# Side-chain swaps in a minibinder against a GIY-YIG domain protein

The target is a GIY-YIG catalytic domain-containing protein from Actinomycetota, possibly a single domain of the full protein.

Target sequence: MTHDDELFAVLRALAGTRHRYADAVRLVPAAPGIYAFYGDDEAWDQLGVSRAFAEQPLYVGKAESSLIGRDVSTHFAAGRTGSSTVRRSLAALLVDELALVAIPRNITKPDGSSHFGLDGPSEDRLSSWMAQQLSLATWSKSEGAHLREIERGVISRLRPPLNLTHVGEPRDRLRDARQRMADSARAWTGSR

Starting binder sequence: QEDYDEDEFMEFLRERIKERNPELYDYLYGPEGIGRSFYTIPPEKLNEYDDYFDEFLKEYLRER

The predicted pose of the binder on its target:
């Protein structure tokens, strides 16, 4: 199978069956692969992003080890925002809608990285929003597949609004929103 | 800070933690780690994770 044939197979799989979080917990395999997050019109409106075409995904990523580990155990998991670029991007765009409070990833090192977290209630609100508004499609890696190359090909073709790299666009609004959240986290004083 | 593929880095970090500290890896990412908030983790473990994060980010940026 050529790389073009494989990329087509991935694009077809990602355009197929999707699972909300409740089903994804049971059905997403513990295998490497490619994944895509989708949202309905309400999700796109709340995020303040516009589709370039019908059925455009919001985000595309890869899992080198485990799709269920990446998507379910990290991206959907409350308390894992500092470990999930998807959660940080969603939080940055939904900060007002969900009344999210950013905190340092490590509260003992408040001036740390731009990989901010959220306080407990905000983590729960974000995870509830994701479970209600997002669905997930996956493609399990075939033997010999080059996931990095495939992911980049998928991202360059689908140009998901939440992807910051490989989209051929600066994504300035999203980057600015994430910076504001990181700044808010560094200013957090909730332990007083 | 340099612009990099954060999602790819997080996978690199996870694998490097697995190699360096399998117990921490299992605690964070193993079956019983599902649903565990990083903010309920003992400070000792969180600081160890954070130190790995900083070390392995430098390593990742050198290698790409």
């Amino acid at each position: 199978m050529t790389h073009d044939d494989e990329l087509f197979a991935v694009l077809r799989a990602l355009a197929g069956t999707r699972h909300r979080y409740a089903d994804a917990v049971r059905l997403v395999p513990a295998a490497p692969g490619i994944y895509a997050f989708y949202g309905d019109d309400e999700a796109w409106d709340q995020l303040g992003v516009s589709r370039a075409f019908a059925e455009q995904p919001l985000y595309v990523g890869k899992a080198e080890s485990s799709l269920i580990g990446r998507d379910v155990s990290t991206h959907f998991a409350a308390g894992r925002t500092g470990s999930s670029t998807v959660r940080r991007s969603l939080a940055a765009l939904l900060v007002d809608e969900l009344a999210l409070v950013a905190i340092p990833r490590n509260i003992t090192k408040p001036d740390g990285s731009s990989h901010f977290g959220l306080d407990g209630p905000s983590e729960d609100r974000l995870s509830s929003w994701m479970a209600q508004q997002l669905s997930l499609a996956t493609w399990s890696k075939s033997e010999g597949a080059h996931l990095r190359e495939i992911e980049r090909g998928v991202i360059s073709r689908l140009r998901p609004p939440l992807n910051l790299t490989h989209v051929g666009e600066p994504r300035d609004r999203l980057r600015d929103a994430r910076q504001r959240m990181a700044d808010s986290a560094r200013a957090w004083t909730g332990s007083r | 800070q340099e612009d990099y593929d954060e999602d790819e880095f997080m996978e690199f970090l996870r694998e490097r933690i697995k190699e360096r500290n399998p117990e921490l890896y299992d605690y964070l990412y193993g079956p019983e780690g599902i649903g565990r908030s990083f903010y309920t983790i003992p400070p000792e473990k969180l600081n160890e994770y954070d130190d790995y994060f900083d070390e392995f980010l430098k390593e990742y940026l050198r290698e790409r």

Every structure and outcome here comes from a computer prediction, and none has been confirmed by experiment.

1. The swap E6->K, in the first helix of the starting binder, is predicted to impair binding severely. The original glutamate forms salt bridges with the target's R88 and R178, hydrogen-bonds to T85, and rests against T85 and H115. With lysine, the binder cannot be placed reliably, so its new contacts are unknown. Bringing a positive charge up to two arginines is a plausible cause, as is simply losing the carboxylate. The starting design remains the current lead.

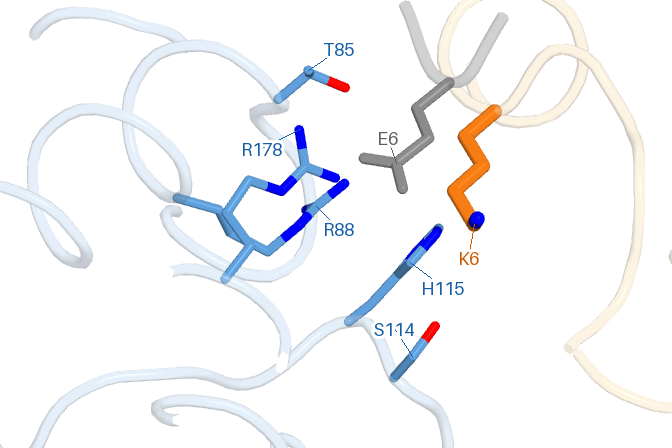
The E6->K swap with target T85, R88, H115 and R178, showing the old side chain in gray, the new one in orange and the target's residues in blue. Throughout, dashed lines are the polar contacts of just the one model drawn; the text counts only contacts that most of the models share.

2. With E6->L, predicted affinity decreases sharply. Leucine is uncharged and might in principle lie against the target's T85 and H115, but it cannot form the glutamate's salt bridges or side-chain hydrogen bond. Again no dependable bound arrangement emerges. Since neutral and positive replacements both fare so poorly, the loss of the acidic group probably matters in itself. E6 stays.

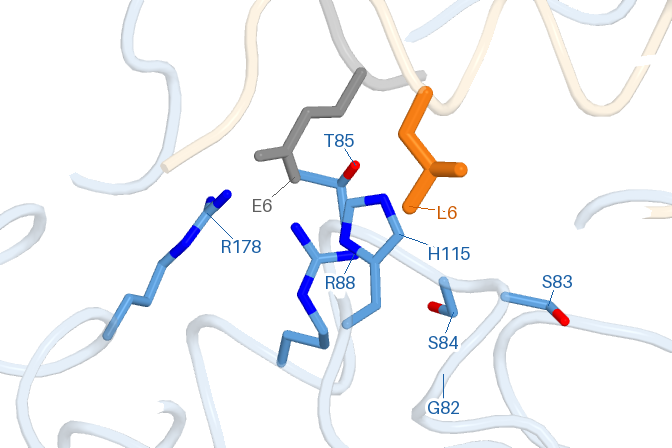
The E6->L swap with target S83, T85, R88, H115 and R178.

3. The design carrying E8->K is predicted to bind more weakly. E8, also in the first helix, pairs with the target's K62 and R148, whereas the lysine only leans on target E64. The binder shifts: its D5 takes up K62 and its E6 pairs with R70, but E6 loses T85 and R178. These substitute pairings apparently do not make up for reversing a charge between two basic residues, and the swap is dropped.

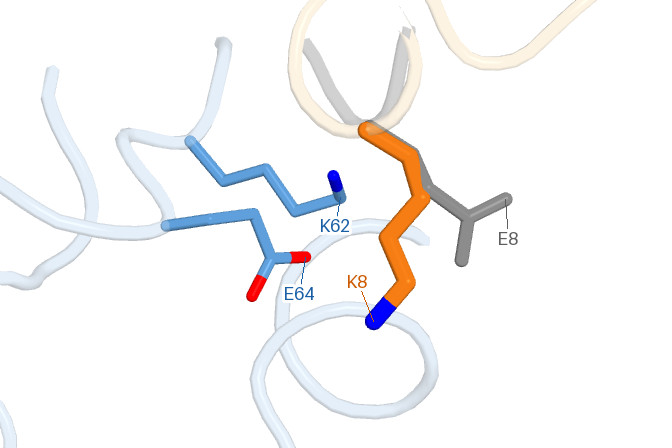
The E8->K swap with target K62 and E64, the old binder superimposed on the new pose.

4. F53->W, in the third helix, is predicted to be damaging. Both rings lie against the target's R105 and H115, so the local contacts do not explain the difference. Elsewhere, binder Y4 loses its hydrogen bond to H115 and binder L28 its backbone bond to R80, although D5 and E11 find new partners. The larger ring may disturb the fit farther away without adding anything nearby. Phenylalanine is retained.

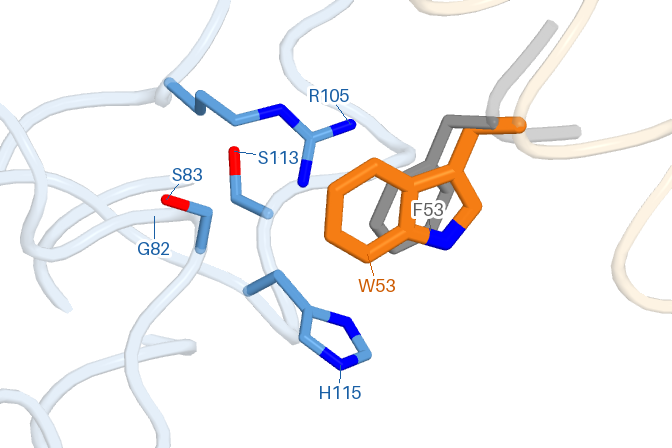
The F53->W swap with target S83, R105, S113 and H115.

5. Predicted affinity decreases with Y39->S. The tyrosine, in the loop between the second and third helices, rests on the target's I103, while the much shorter serine makes no lasting contact. Serine may simply offer the target nothing in exchange for what is removed. The current lead is still the starting design.

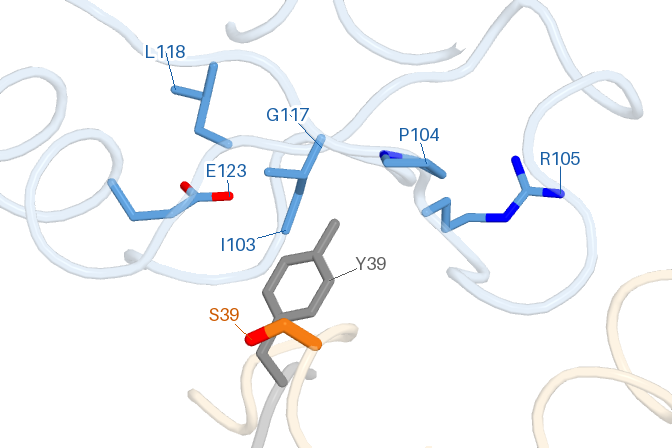
The Y39->S swap with target I103, R105, L118 and E123.

6. The D50->Y design is predicted to bind far more weakly. From the third helix, D50 forms a salt bridge with the target's R105 and sits against N106. Tyrosine removes the charge and adds a bulky ring, and the resulting complex is too uncertain for its contacts to be read. Either change could be responsible. The swap is not carried forward.

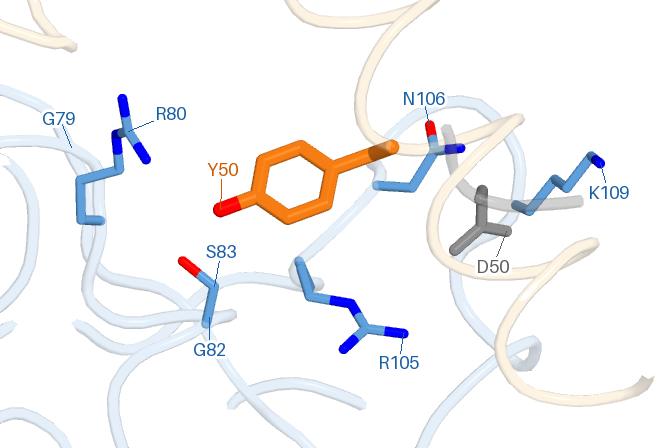
The D50->Y swap with target R80, R105, N106 and K109.

7. L28->Q, in the second helix, is predicted to impair binding. L28 hydrogen-bonds to the target's R80 through its backbone, and the glutamine only grazes that arginine. Binder G33 also loses its backbone bond to R80, while binder F38 gains contacts with G82 and S83. Because glutamine has the same backbone groups, the effect is probably indirect: leucine may help hold this stretch of the binder in the shape that meets R80. L28 stays.

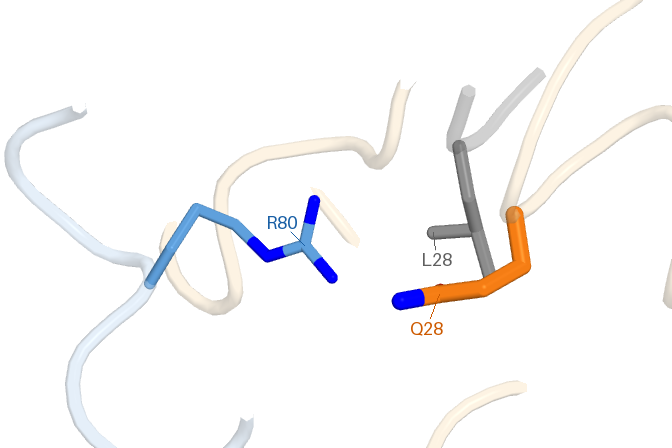
The L28->Q swap beside target R80.

8. Predicted affinity decreases when the swap is D50->S. The new residue still touches the target's N106 and has a backbone hydrogen bond with R105, but the salt bridge is gone. The binder also moves, with its E6 losing T85 and R178 and its D3 losing R175, despite new pairings for E2 and D5. Taken with the tyrosine result, this suggests that the charge at position 50 matters and that bulk carries a further cost. Aspartate is kept.

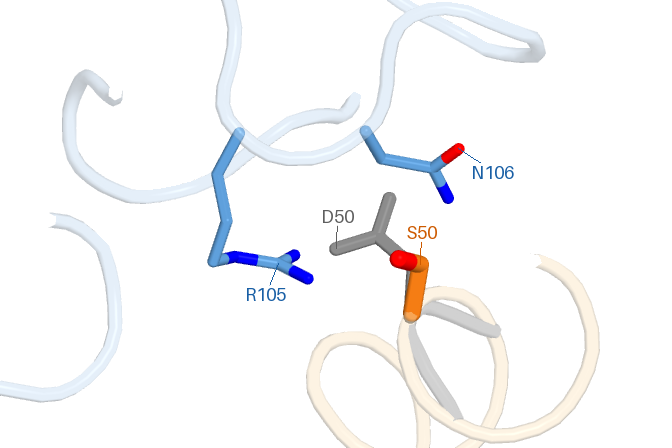
The D50->S swap with target R105 and N106, the old binder overlaid on the new pose.

9. L28->K is predicted to be highly damaging. The leucine's backbone bond to target R80 disappears, and lysine has no persistent contact with the target. Binder G33 and F38 both lose R80 as well. As with glutamine, a polar replacement seems to unsettle this region, and a positive charge near an arginine may explain the greater penalty. The current lead is unchanged.

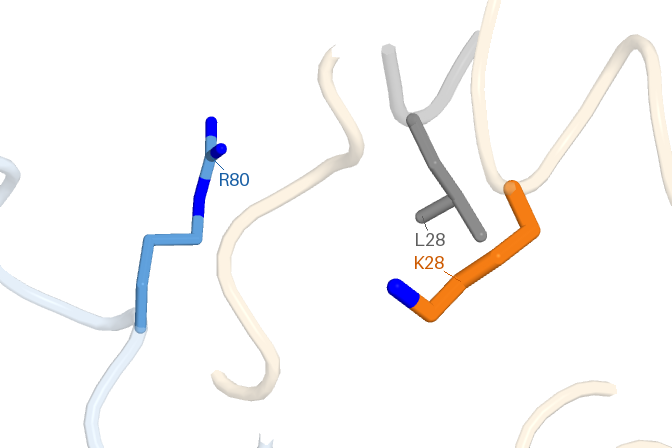
The L28->K swap beside target R80.

10. M10->E, in the first helix, is predicted to improve binding. Methionine merely rests against the target's R70 and S83. Glutamate forms salt bridges with R70 and R88, hydrogen-bonds to the backbone of T85, and lies against S83 and S84, while binder E11 gives up a contact with E64. A carboxylate of similar reach seems better suited than a nonpolar side chain to this basic, polar patch. This design becomes the current lead.

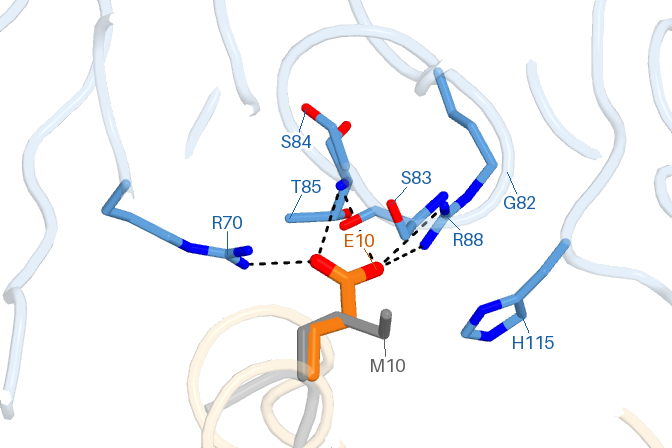
The M10->E swap with target R70, S83, S84, T85 and R88.

11. Adding Y39->N to the current lead is predicted to be advantageous. The tyrosine's contact with target I103 gives way to only a faint approach to G120 and E123, so the contacts do not account for the gain. An aromatic ring is evidently not essential here. Asparagine may suit the loop's shape in a way that serine does not, although serine was tried without E10 and the comparison is imperfect. The current lead now carries M10->E + Y39->N.

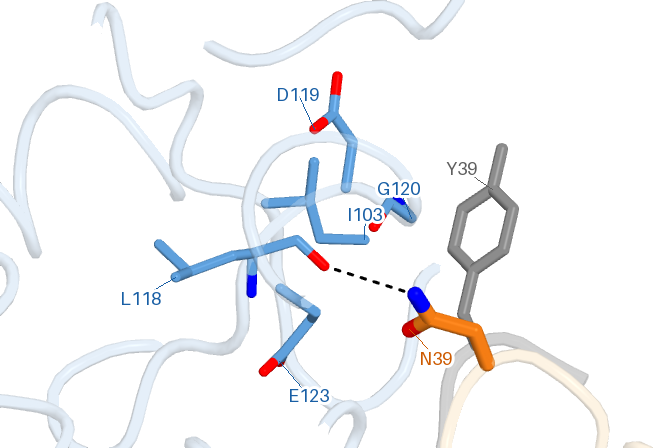
The Y39->N swap with target I103, L118, G120 and E123.

12. With D7->Y, the design is predicted to bind much more weakly. In the current lead, this first-helix aspartate only brushes the target's K62 and R70. Tyrosine makes more contact, lying against K62, R70 and T85 and hydrogen-bonding to the K62 backbone. However, binder E8 loses its salt bridge to K62, which pairs with binder E11 instead, and binder R14 comes close to the like-charged R70. The ring's contacts seem a poor trade for the lost charge and the disturbed neighbors, and the swap is dropped.

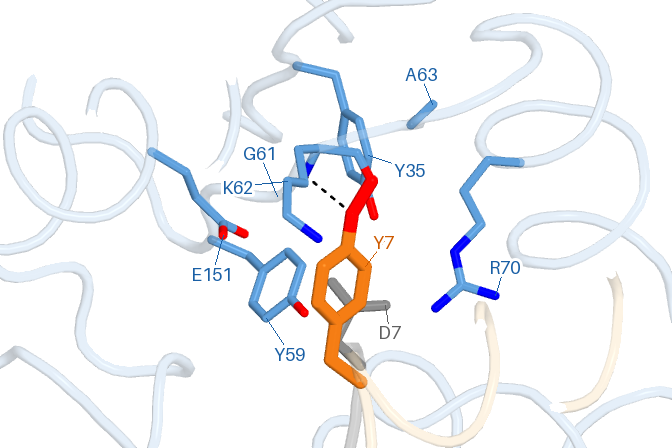
The D7->Y swap with target Y35, Y59, K62, R70 and E151.

13. D7->K is predicted to impair binding greatly. In place of the aspartate's light contact with K62 and R70, lysine forms a salt bridge with the target's E151. The binder shifts, its E8 again loses K62, and its E6 no longer rests on T85, though E2 gains H115 and R178. An attractive new ion pair apparently cannot offset the disruption around it. D7 stays.

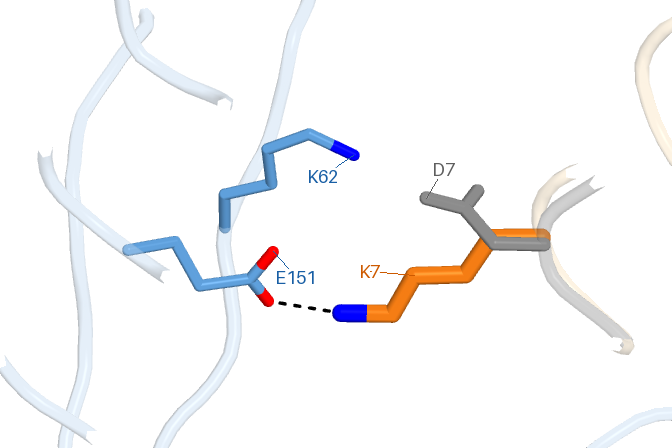
The D7->K swap with target K62 and E151, the old binder superimposed on the new pose.

14. Predicted affinity decreases with D7->N. Asparagine is nearly the same shape as aspartate but neutral, and it hydrogen-bonds to the target's Y35, R70 and E151. Even so, the salt bridge from binder E8 to K62 is lost once more. The penalty is milder than with tyrosine or lysine, suggesting that a small polar shape helps but that the negative charge also counts. The current lead stands.

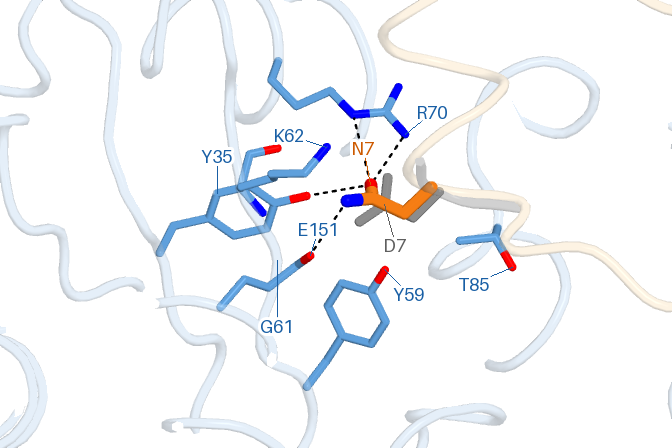
The D7->N swap with target Y35, K62, R70 and E151.

15. E10->M, which restores the original residue while keeping N39, is predicted to weaken binding. In the current lead, E10 is only in marginal contact with the target's R70 and S83, and the methionine rests on S83. These contacts say little, but glutamate is now preferred with either tyrosine or asparagine at position 39. General attraction to the basic surface may therefore matter more than any one salt bridge. E10 is retained.

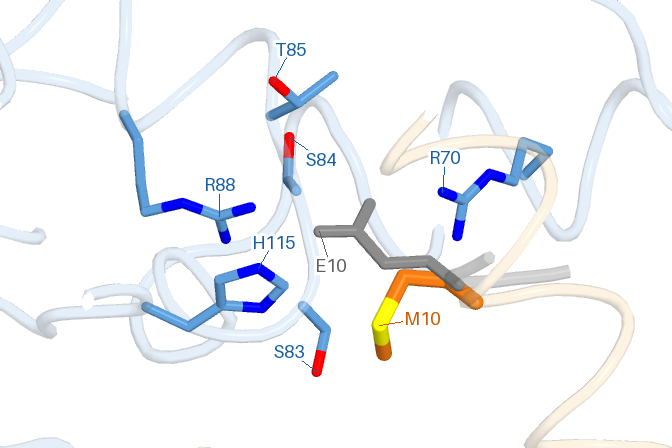
The E10->M swap with target R70, S83, T85 and R88.

16. The D7->I design is predicted to bind far more weakly. Isoleucine settles against the target's Y59 and G61, whereas aspartate lightly touches K62 and R70. Binder R14 again approaches R70, and binder E8 loses K62, as it does with every replacement at position 7. The aspartate may help hold K62 where E8 can reach it, a role that nonpolar contact would not fill. The swap is not kept.

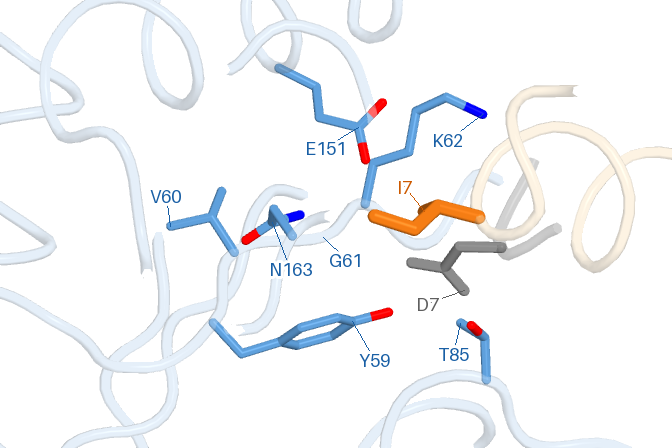
The D7->I swap with target Y59, G61, K62 and E151.

The best design overall is design 11, carrying M10->E + Y39->N. It is predicted to bind much more tightly than the starting binder, and its interface is modelled with confidence.

Final binder sequence: QEDYDEDEFEEFLRERIKERNPELYDYLYGPEGIGRSFNTIPPEKLNEYDDYFDEFLKEYLRER

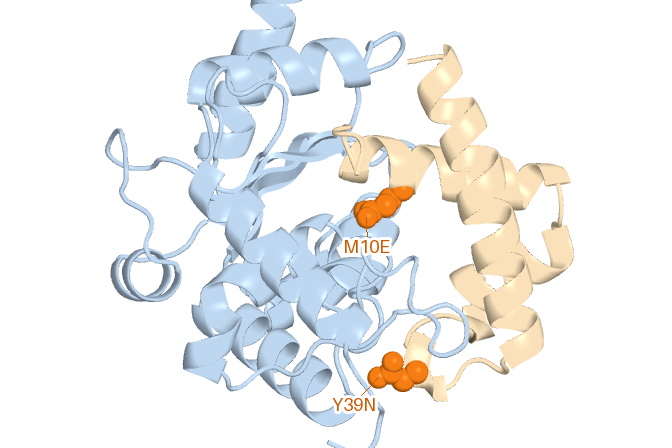
The whole final complex, with the target in pale blue, the binder in pale orange and the side chains that differ from the start as orange spheres.

The predictions favor a binder that presents acidic side chains to this target's arginines and lysines. In the first helix, E6 pairs with target R88 and rests on T85, while E8 pairs with K62 and R148. Aspartate at position 7 and glutamate at position 10 are preferred beside them, despite having little direct contact in the final model. In the third helix, D50 pairs with target R105, and phenylalanine at position 53 is favored over tryptophan against the same arginine. Binder Y4, F38 and D51 also meet target H115, R80 and K109 respectively, but were never varied.

Away from the main contacts, the predictions favor leucine at position 28 and asparagine at position 39, possibly for their effect on the binder's shape. They argue against neutralizing or reversing the acidic residues tested, introducing large rings at positions 7, 50 or 53, and placing glutamine or lysine at position 28. They also caution against judging a swap by its own new contacts, since every replacement for D7 gains some and is still predicted to bind more weakly.